The target is a DUF3833 family protein from Betaproteobacteria, or possibly one domain of it. Its binding site is a patch of strands and loops, approached here by a helical minibinder. Every structure and every statement about binding below comes from computational prediction, not measurement.

Target sequence: MLSWIRCTLFKWIVLLTPLALSGCASSDMNQYANEKPQLDLAQYFGGQTTGWGMVQDRFGNVTRRFVVQIEGRFEGDQGILDEKFEWSDGEKQQRIWRLKKVGSHQWSGQADDVIGQATGDISGNVLRWRYTLAVPIKGTTLHMQFDDVMVLIDDQVMLNRAVFSKWGIRLGEVSLSFRKPGQNP

Starting binder: SEAEAILQLMLEEMKKRGFSEEERERFARAYREAAKAPGPEEAMRQVVYRFGPRVLDVFLKVMSQ

Computed backbone of the complex, before any changes:
Amino acid sequence: MLSWIRCTLFKWIVLLTPLALSGCASSDMNQYANEKPQLDLAQYFGGQTTGWGMVQDRFGNVTRRFVVQIEGRFEGDQGILDEKFEWSDGEKQQRIWRLKKVGSHQWSGQADDVIGQATGDISGNVLRWRYTLAVPIKGTTLHMQFDDVMVLIDDQVMLNRAVFSKWGIRLGEVSLSFRKPGQNP
Amino acid sequence: SEAEAILQLMLEEMKKRGFSEEERERFARAYREAAKAPGPEEAMRQVVYRFGPRVLDVFLKVMSQ
Repeated sequence: MLSWIRCTLFKWIVLLTPLALSGCASSDMNQYANEKPQLDLAQYFGGQTTGWGMVQDRFGNVTRRFVVQIEGRFEGDQGILDEKFEWSDGEKQQRIWRLKKVGSHQWSGQADDVIGQATGDISGNVLRWRYTLAVPIKGTTLHMQFDDVMVLIDDQVMLNRAVFSKWGIRLGEVSLSFRKPGQNP
Repeated sequence: SEAEAILQLMLEEMKKRGFSEEERERFARAYREAAKAPGPEEAMRQVVYRFGPRVLDVFLKVMSQ
């Protein structure tokens, strides 16, 4: 959202340094490359992880909440995440991710309710996870796009904000906090 | 198809909200033409926004069911 006034006010700057302005707004994952702690997907999700989340519609209303228990097992460049959800309305759901490391900062994933493959890109303390979810609705199945940005805060806590959309129209968001089991002492 | 299923759900909701038969037919035609190129994903986005906020509310309702 660039205001007309900002563009007008900087005519002098454009004349003096037109090429220097090309990088001032970037959605590029490279902006996180030096952020800490470094996120390693297998290191964080290996073993037990618990998540607490909520779903908001486009207007910000909280429509559902959940707790997810995640058991992760990783070997070499492959991994399994067994996710068991308990939703606020009493529904229980399981999703098993089959993960594969496909580059030094890239993962792919598959699950039964995911169309094609999920893609993951890691930079610094950030993992961006994108996938198409098959969602049952009124006796049919809809394909919804999910775009998750996960941020590792410390070695125990990761925060996630996902946007879900259909055909480019934003439908809502998921906010989710992950935590590794508490440490003694 | 998924695109046709969603179109029918939208037309049903539009009828419940008092859209005329002509309005519903015009929407359906515009969507089907746009879906040939660039395809259903971009077509639905373009057509929903073209027909205004009442139609956007219909789409959001359909997706929340």

The target's strands contribute Ile137, Thr140 to Met144, Lys166 and Ile169 to Leu171 to the site, and its loops add Arg58, Phe59, Lys138, Trp167 and Gly168. Each trial makes one or more swaps in the baseline, the best binder so far, and is compared with it.

## Trial 1: positions 6 and 41

The binder's Ile6, in helix 1, packs against the target's Leu142 and Trp167, and Glu41, in helix 3, meets the same tryptophan. After I6L + E41Y, does the binder bind more or less avidly?

Much less avidly, the prediction suggests. No reliable pose emerges. A reshaped or enlarged side chain may crowd Trp167, but either swap could be responsible.

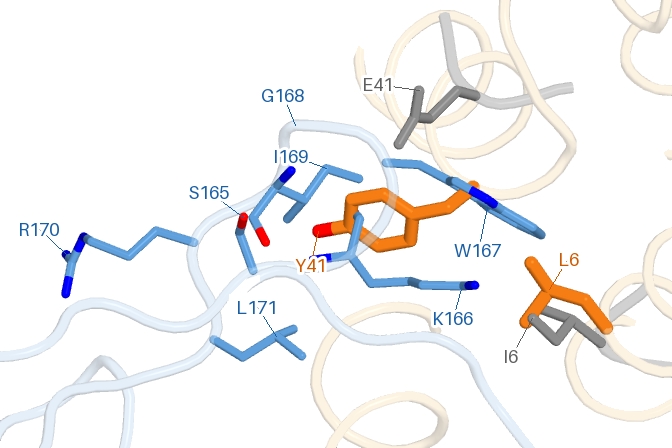
I6L + E41Y laid onto the baseline pose near the target's Lys166, Trp167 and Ile169, with old side chains gray, new ones orange and target residues blue. Each close-up shows one of several predicted models, with close polar atoms joined by dashes; the text goes by what most predictions agree on, which may be fewer bonds.

## Trial 2: positions 45 and 65

The binder's Arg45, in helix 3, rests on the target's Gly168 and Ile169. Its terminal Gln65 touches the target's Ile137 and hydrogen-bonds to Lys138. What's the verdict on R45M + Q65Y?

Unfavourable, with weaker predicted binding. The binder's placement becomes uncertain. Losing arginine's charge or glutamine's amide might matter, but the two cannot be separated.

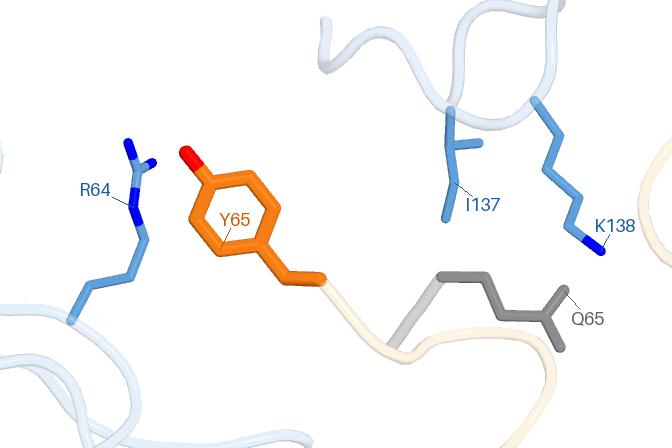
Q65Y laid onto the baseline pose, beside the target's Arg64, Ile137 and Lys138.

## Trial 3: positions 6 and 49

The binder's Ile6 lies against the target's Leu142 and Trp167, while Tyr49, in helix 3, leans on Ile169. Does I6Y + Y49F render the binder less effective?

Yes, far less effective in the model, which finds no convincing pose. Phenylalanine removes only a hydroxyl, so the bulky ring at position 6 is the likelier culprit, though that is unproven.

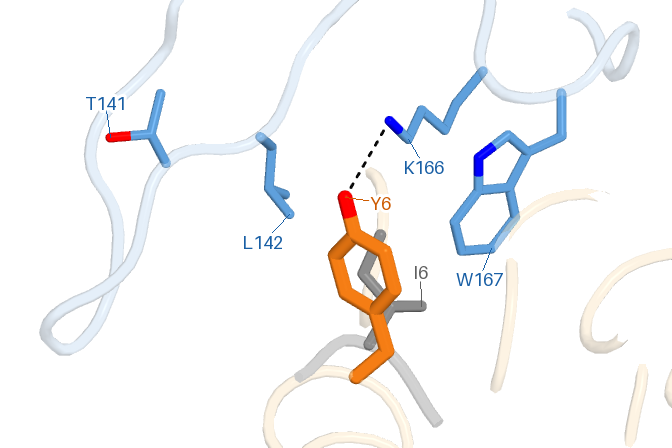
I6Y with the target's Leu142, Lys166 and Trp167.

## Trial 4: position 2

The binder's Glu2, in helix 1, touches the target's Leu142 and Trp167, hydrogen-bonds to the His143 backbone and forms a salt bridge with Lys166. In the computational model, does E2Q tighten or loosen the complex?

It loosens the modelled complex, leaving the pose in doubt. Glutamine has nearly the same shape but no charge, which suggests that the salt bridge matters.

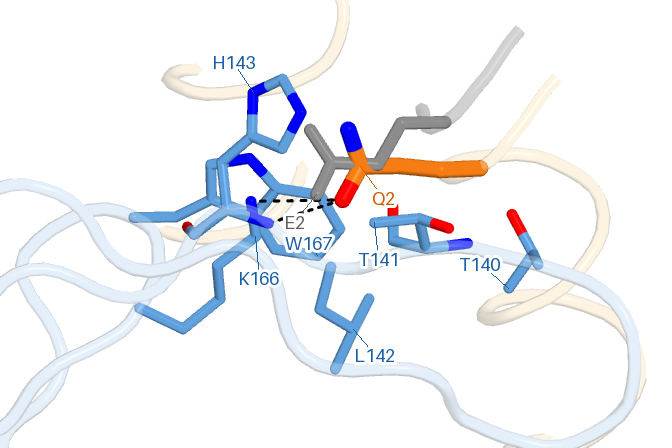
E2Q with the target's Leu142, His143, Lys166 and Trp167.

## Trial 5: positions 2 and 3

Next to Glu2, with its links to the target's His143 and Lys166, the binder's Ala3 touches the target's Trp167. Does E2S + A3F impair binding?

Yes, binding is predicted to suffer, and no dependable pose remains. Serine is short and neutral, so the missing salt bridge could suffice. The phenylalanine's own effect is unknown.

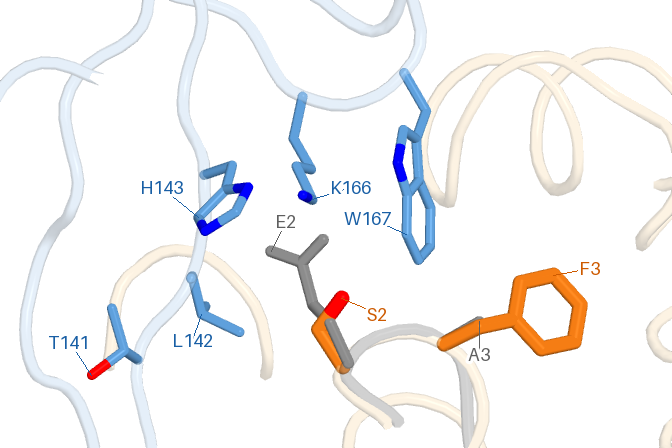
E2S + A3F laid onto the baseline pose, near the target's His143, Lys166 and Trp167.

## Trial 6: position 62

The binder's Val62, in helix 4, only grazes the target's Ile137. After V62L, is binding more or less avid?

Less avid, going by the prediction, and the binder has no settled placement. So faint a starting contact does not explain the loss.

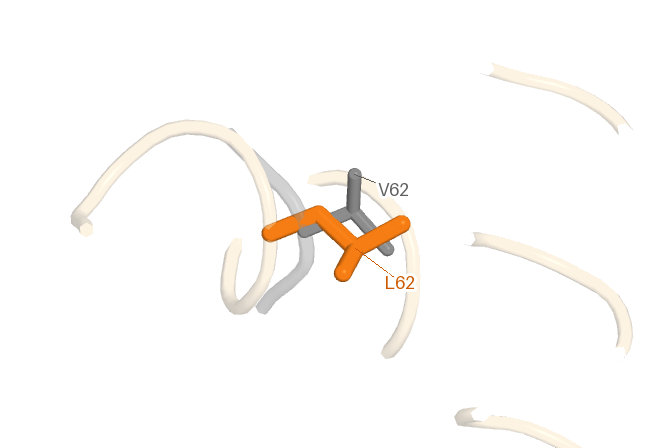
V62L, with no target residue near enough to be drawn.

## Trial 7: positions 64 and 65

The binder's Ser64, ending helix 4, has no lasting contact with the target, while Gln65 meets the target's Ile137 and Lys138. What's the verdict on S64T + Q65K?

Favourable: predicted binding improves, and this becomes the baseline. The backbone of Thr64 hydrogen-bonds to the target's Lys138, and the binder's Met63 gains the target's Met144. The binder's Lys16 is no longer close to the like-charged Lys138, although Arg45 loses the target's Gly168 and the new Lys65 sits near the target's positive Arg64. The helix end may be seated better, but neither swap can take sole credit.

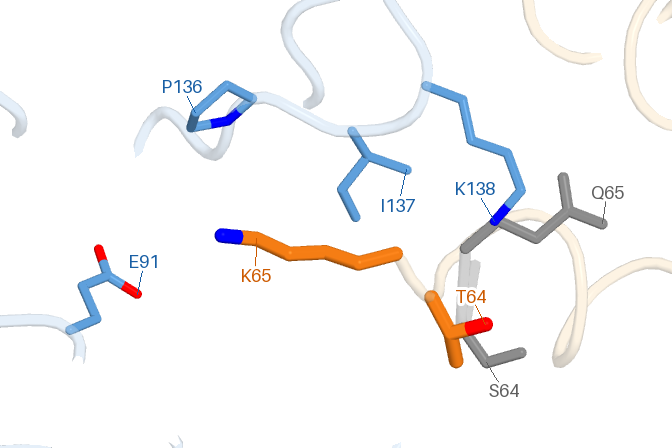
S64T + Q65K with the target's Glu91, Pro136, Ile137 and Lys138.

## Trial 8: positions 6 and 59

The binder's Ile6 covers the target's Leu142 and Trp167, and its Phe59, in helix 4, lies against Lys166, Trp167 and Ile169. Does I6A + F59Q render the binder less effective?

Yes, the computed loss is large, and no trustworthy pose is found. Both swaps strip nonpolar surface from around Trp167, a plausible shared cause.

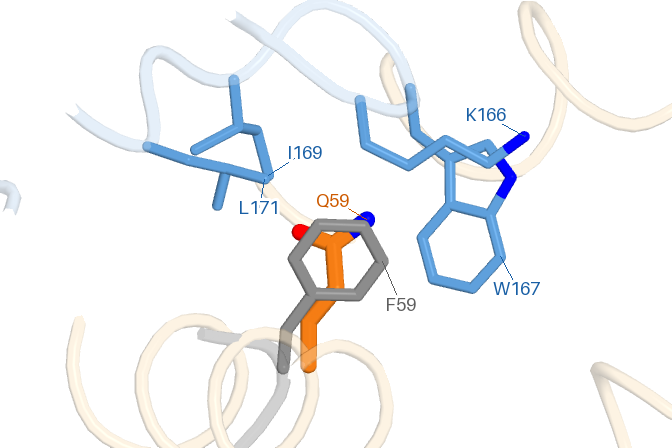
F59Q with the target's Lys166, Trp167, Ile169 and Leu171.

## Trial 9: position 64

The binder's Thr64 hydrogen-bonds through its backbone to the target's Lys138. Does T64S tighten or loosen the modelled complex?

It loosens it, and the pose turns uncertain. With Lys65 present, then, threonine is preferred. Serine has the same backbone, so the contact alone does not say why; threonine's methyl group may help shape the helix end.

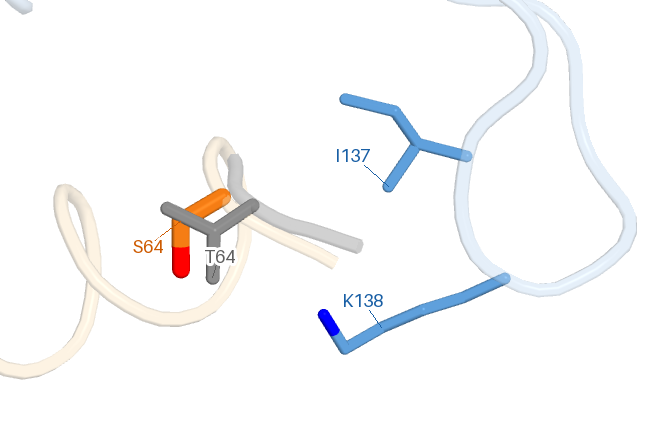
T64S laid onto the baseline pose, beside the target's Ile137 and Lys138.

## Trial 10: positions 48 and 65

The binder's Val48, in helix 3, touches the target's Ile169, and Lys65 sits near the target's Arg64. Does V48I + K65Q impair binding?

No, it improves predicted binding, and both swaps enter the baseline. Gln65 rests on the target's Lys138, while Ile48 only brushes Ile169. The binder's Pro40 reaches the target's Trp167, but Tyr49 leaves Ile169 and Thr64 loses its hydrogen bond. Relief of charge repulsion may help, though the swaps are not tested apart.

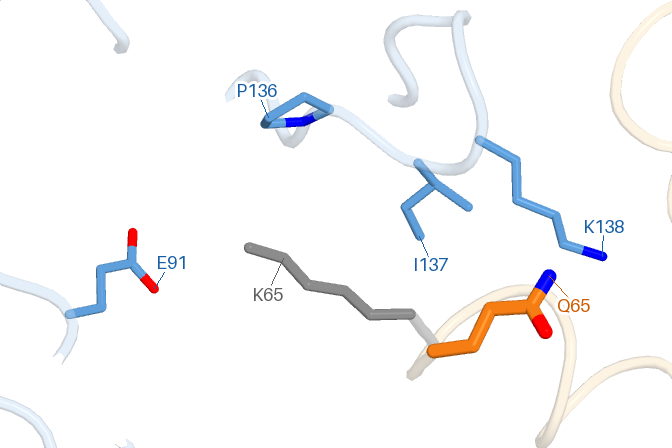
K65Q with the target's Glu91, Pro136, Ile137 and Lys138.

## Trial 11: positions 9 and 65

The binder's Leu9, in helix 1, and Gln65 both lean on the target's Lys138. After L9M + Q65R, does the binder hold on more or less avidly?

Far less avidly, as predicted. Met9 meets the target's Leu142 instead, and Arg65 makes no stable contact. The binder's Ala5 gains the target's Thr140, while Pro40 loses Trp167. Arginine may be unwelcome near Lys138 and the target's Arg64, but the methionine could also contribute.

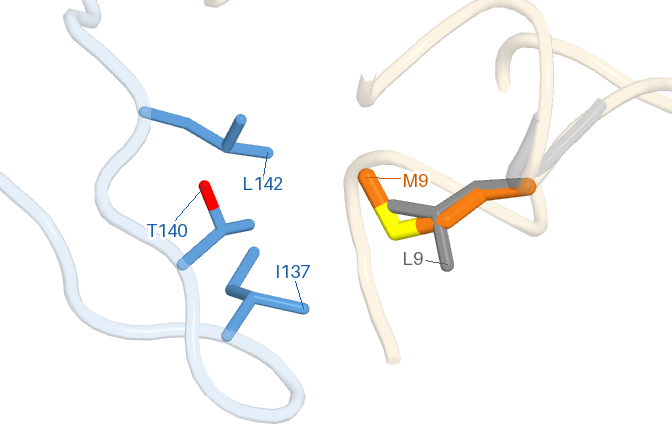
L9M with the target's Ile137, Thr140 and Leu142, the old binder laid onto the new pose.

## Trial 12: positions 2 and 44

The binder's Glu2 still engages the target's Leu142, His143 backbone and Lys166. Met44, in helix 3, lies on the target's Trp167. What's the verdict on E2L + M44P?

Strongly unfavourable, with much weaker computed binding and no credible pose. Leucine cannot make glutamate's polar bonds, and proline tends to disrupt helices, so either could do harm.

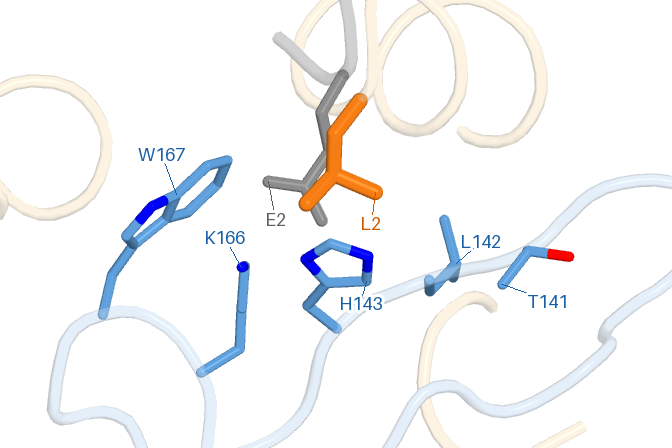
E2L with the target's Leu142, His143, Lys166 and Trp167.

## Trial 13: position 2

The binder's Glu2, partner to the target's His143 and Lys166, now changes by itself. Does E2L render the binder less effective?

Yes, far less effective by prediction, again without a reliable pose. The proline is therefore not needed for a large loss. Like glutamine and serine, leucine lacks the negative charge that Lys166 appears to want.

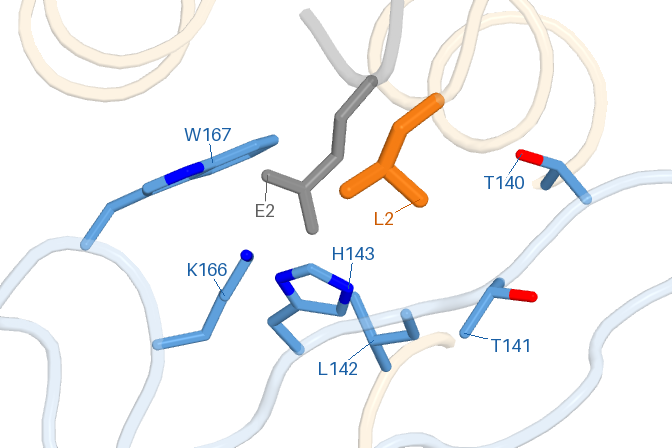
E2L alone, with the target's Thr140, Leu142, His143 and Lys166.

## Trial 14: position 41

The binder's Glu41 lies against the target's Trp167. In the model, does E41A tighten or loosen the complex?

It tightens the modelled complex greatly, and Ala41 joins the baseline. Alanine keeps the Trp167 contact. The binder's Tyr31, in helix 2, and Arg45 now reach that ring as Pro40 leaves it, and Arg45 regains the target's Gly168. A small, uncharged, helix-friendly residue probably lets the tryptophan settle among its neighbours, as the bulky tyrosine tried earlier may not.

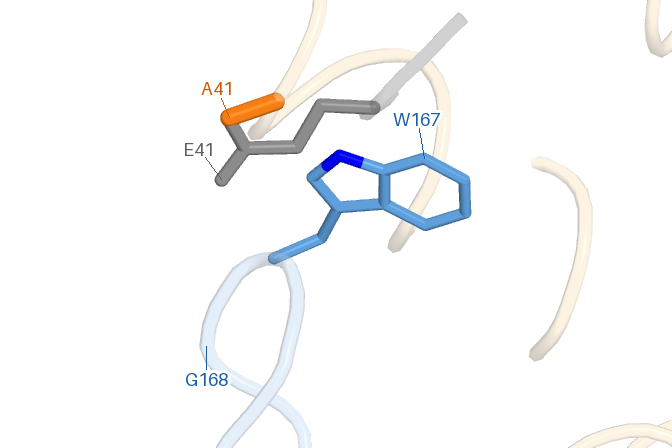
E41A with the target's Trp167 and Gly168.

## Trial 15: positions 9 and 60

The binder's Leu9 now just skims the target's Lys138 and Thr140. Leu60, in helix 4, packs against the target's Arg58, Phe59 and Leu171. Does L9P + L60Y impair binding?

Yes, predicted binding is impaired. Pro9 has no steady contact, and Tyr60 trades the target's Phe59 for Ile169. The binder's Glu2 stops packing on the target's His143 and Met63 loses Met144, although Lys16 moves away from Lys138. Proline may distort helix 1, or tyrosine may displace helix 4.

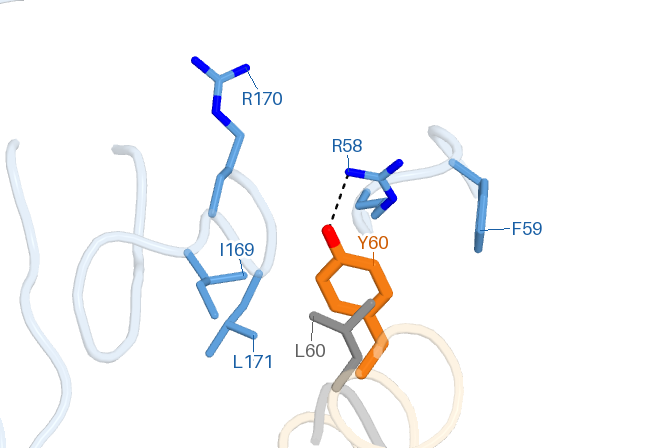
L60Y with the target's Arg58, Phe59, Ile169 and Leu171.

## Trial 16: position 6

The binder's Ile6 still rests on the target's Leu142 and Trp167. After I6V, is binding more or less avid?

Less avid, the model indicates. Val6 keeps both partners and the binder's Pro40 returns to Trp167, but Tyr31 and Arg45 lose that ring, and Glu2 no longer packs on the target's His143. With leucine, tyrosine and alanine also appearing in weaker variants, isoleucine's particular size and branching seem to fit best.

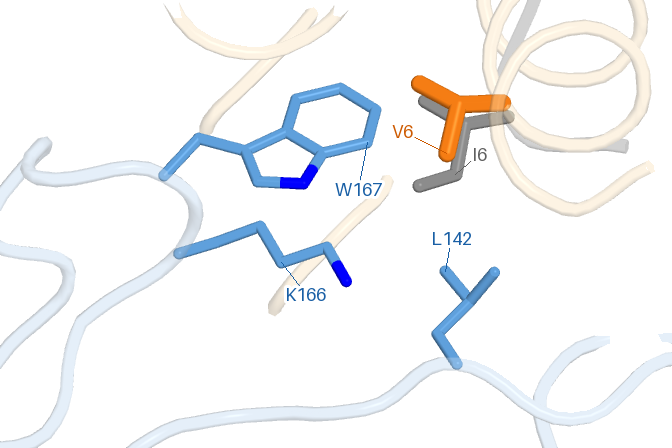
I6V with the target's Leu142, Lys166 and Trp167.

## What the target wants

The best design comes from trial 14 and carries E41A + V48I + S64T. It is predicted to bind far better than the starting binder, with a confidently modelled interface.

Its sequence: SEAEAILQLMLEEMKKRGFSEEERERFARAYREAAKAPGPAEAMRQVIYRFGPRVLDVFLKVMTQ

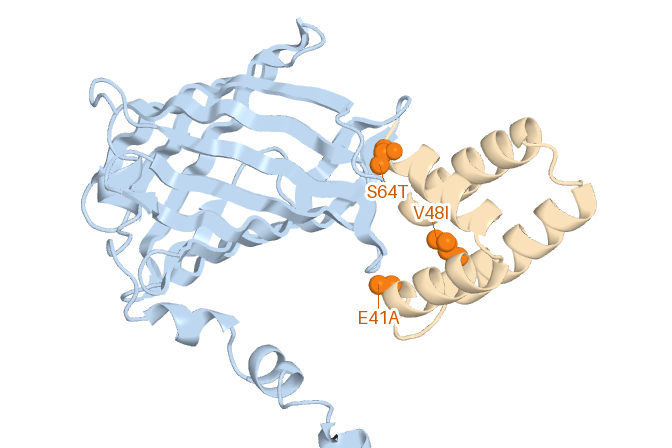
The final complex, with the target pale blue, the binder pale orange and side chains that differ from the start as orange spheres.

The predictions favour a snug, largely nonpolar surround for the target's Trp167, formed by the binder's Ile6, Tyr31, Ala41, Met44, Arg45, Ile48 and Phe59. The clearest preferences are isoleucine at position 6 and alanine over glutamate at 41. Equally clear is glutamate at position 2, which pairs with the target's Lys166 and His143 backbone.

Around this core, the binder's Arg45, Ile48, Tyr49 and Phe59 cover the target's Ile169. Leu60 meets the target's Arg58, Phe59 and Leu171, and Met63 meets Leu142, Met144, Lys166 and Leu171. These contacts suggest nonpolar or long side chains, though none is tested alone. At the binder's end, the predictions lean towards threonine at 64 and neutral glutamine at 65, beside the target's Lys138.

They argue against removing the charge at position 2, changing the shape at 6 or putting leucine at 62. On the weaker evidence of paired swaps, they also discourage bulk at 41, a polar residue at 59, positive charge at 65 and proline within the helices.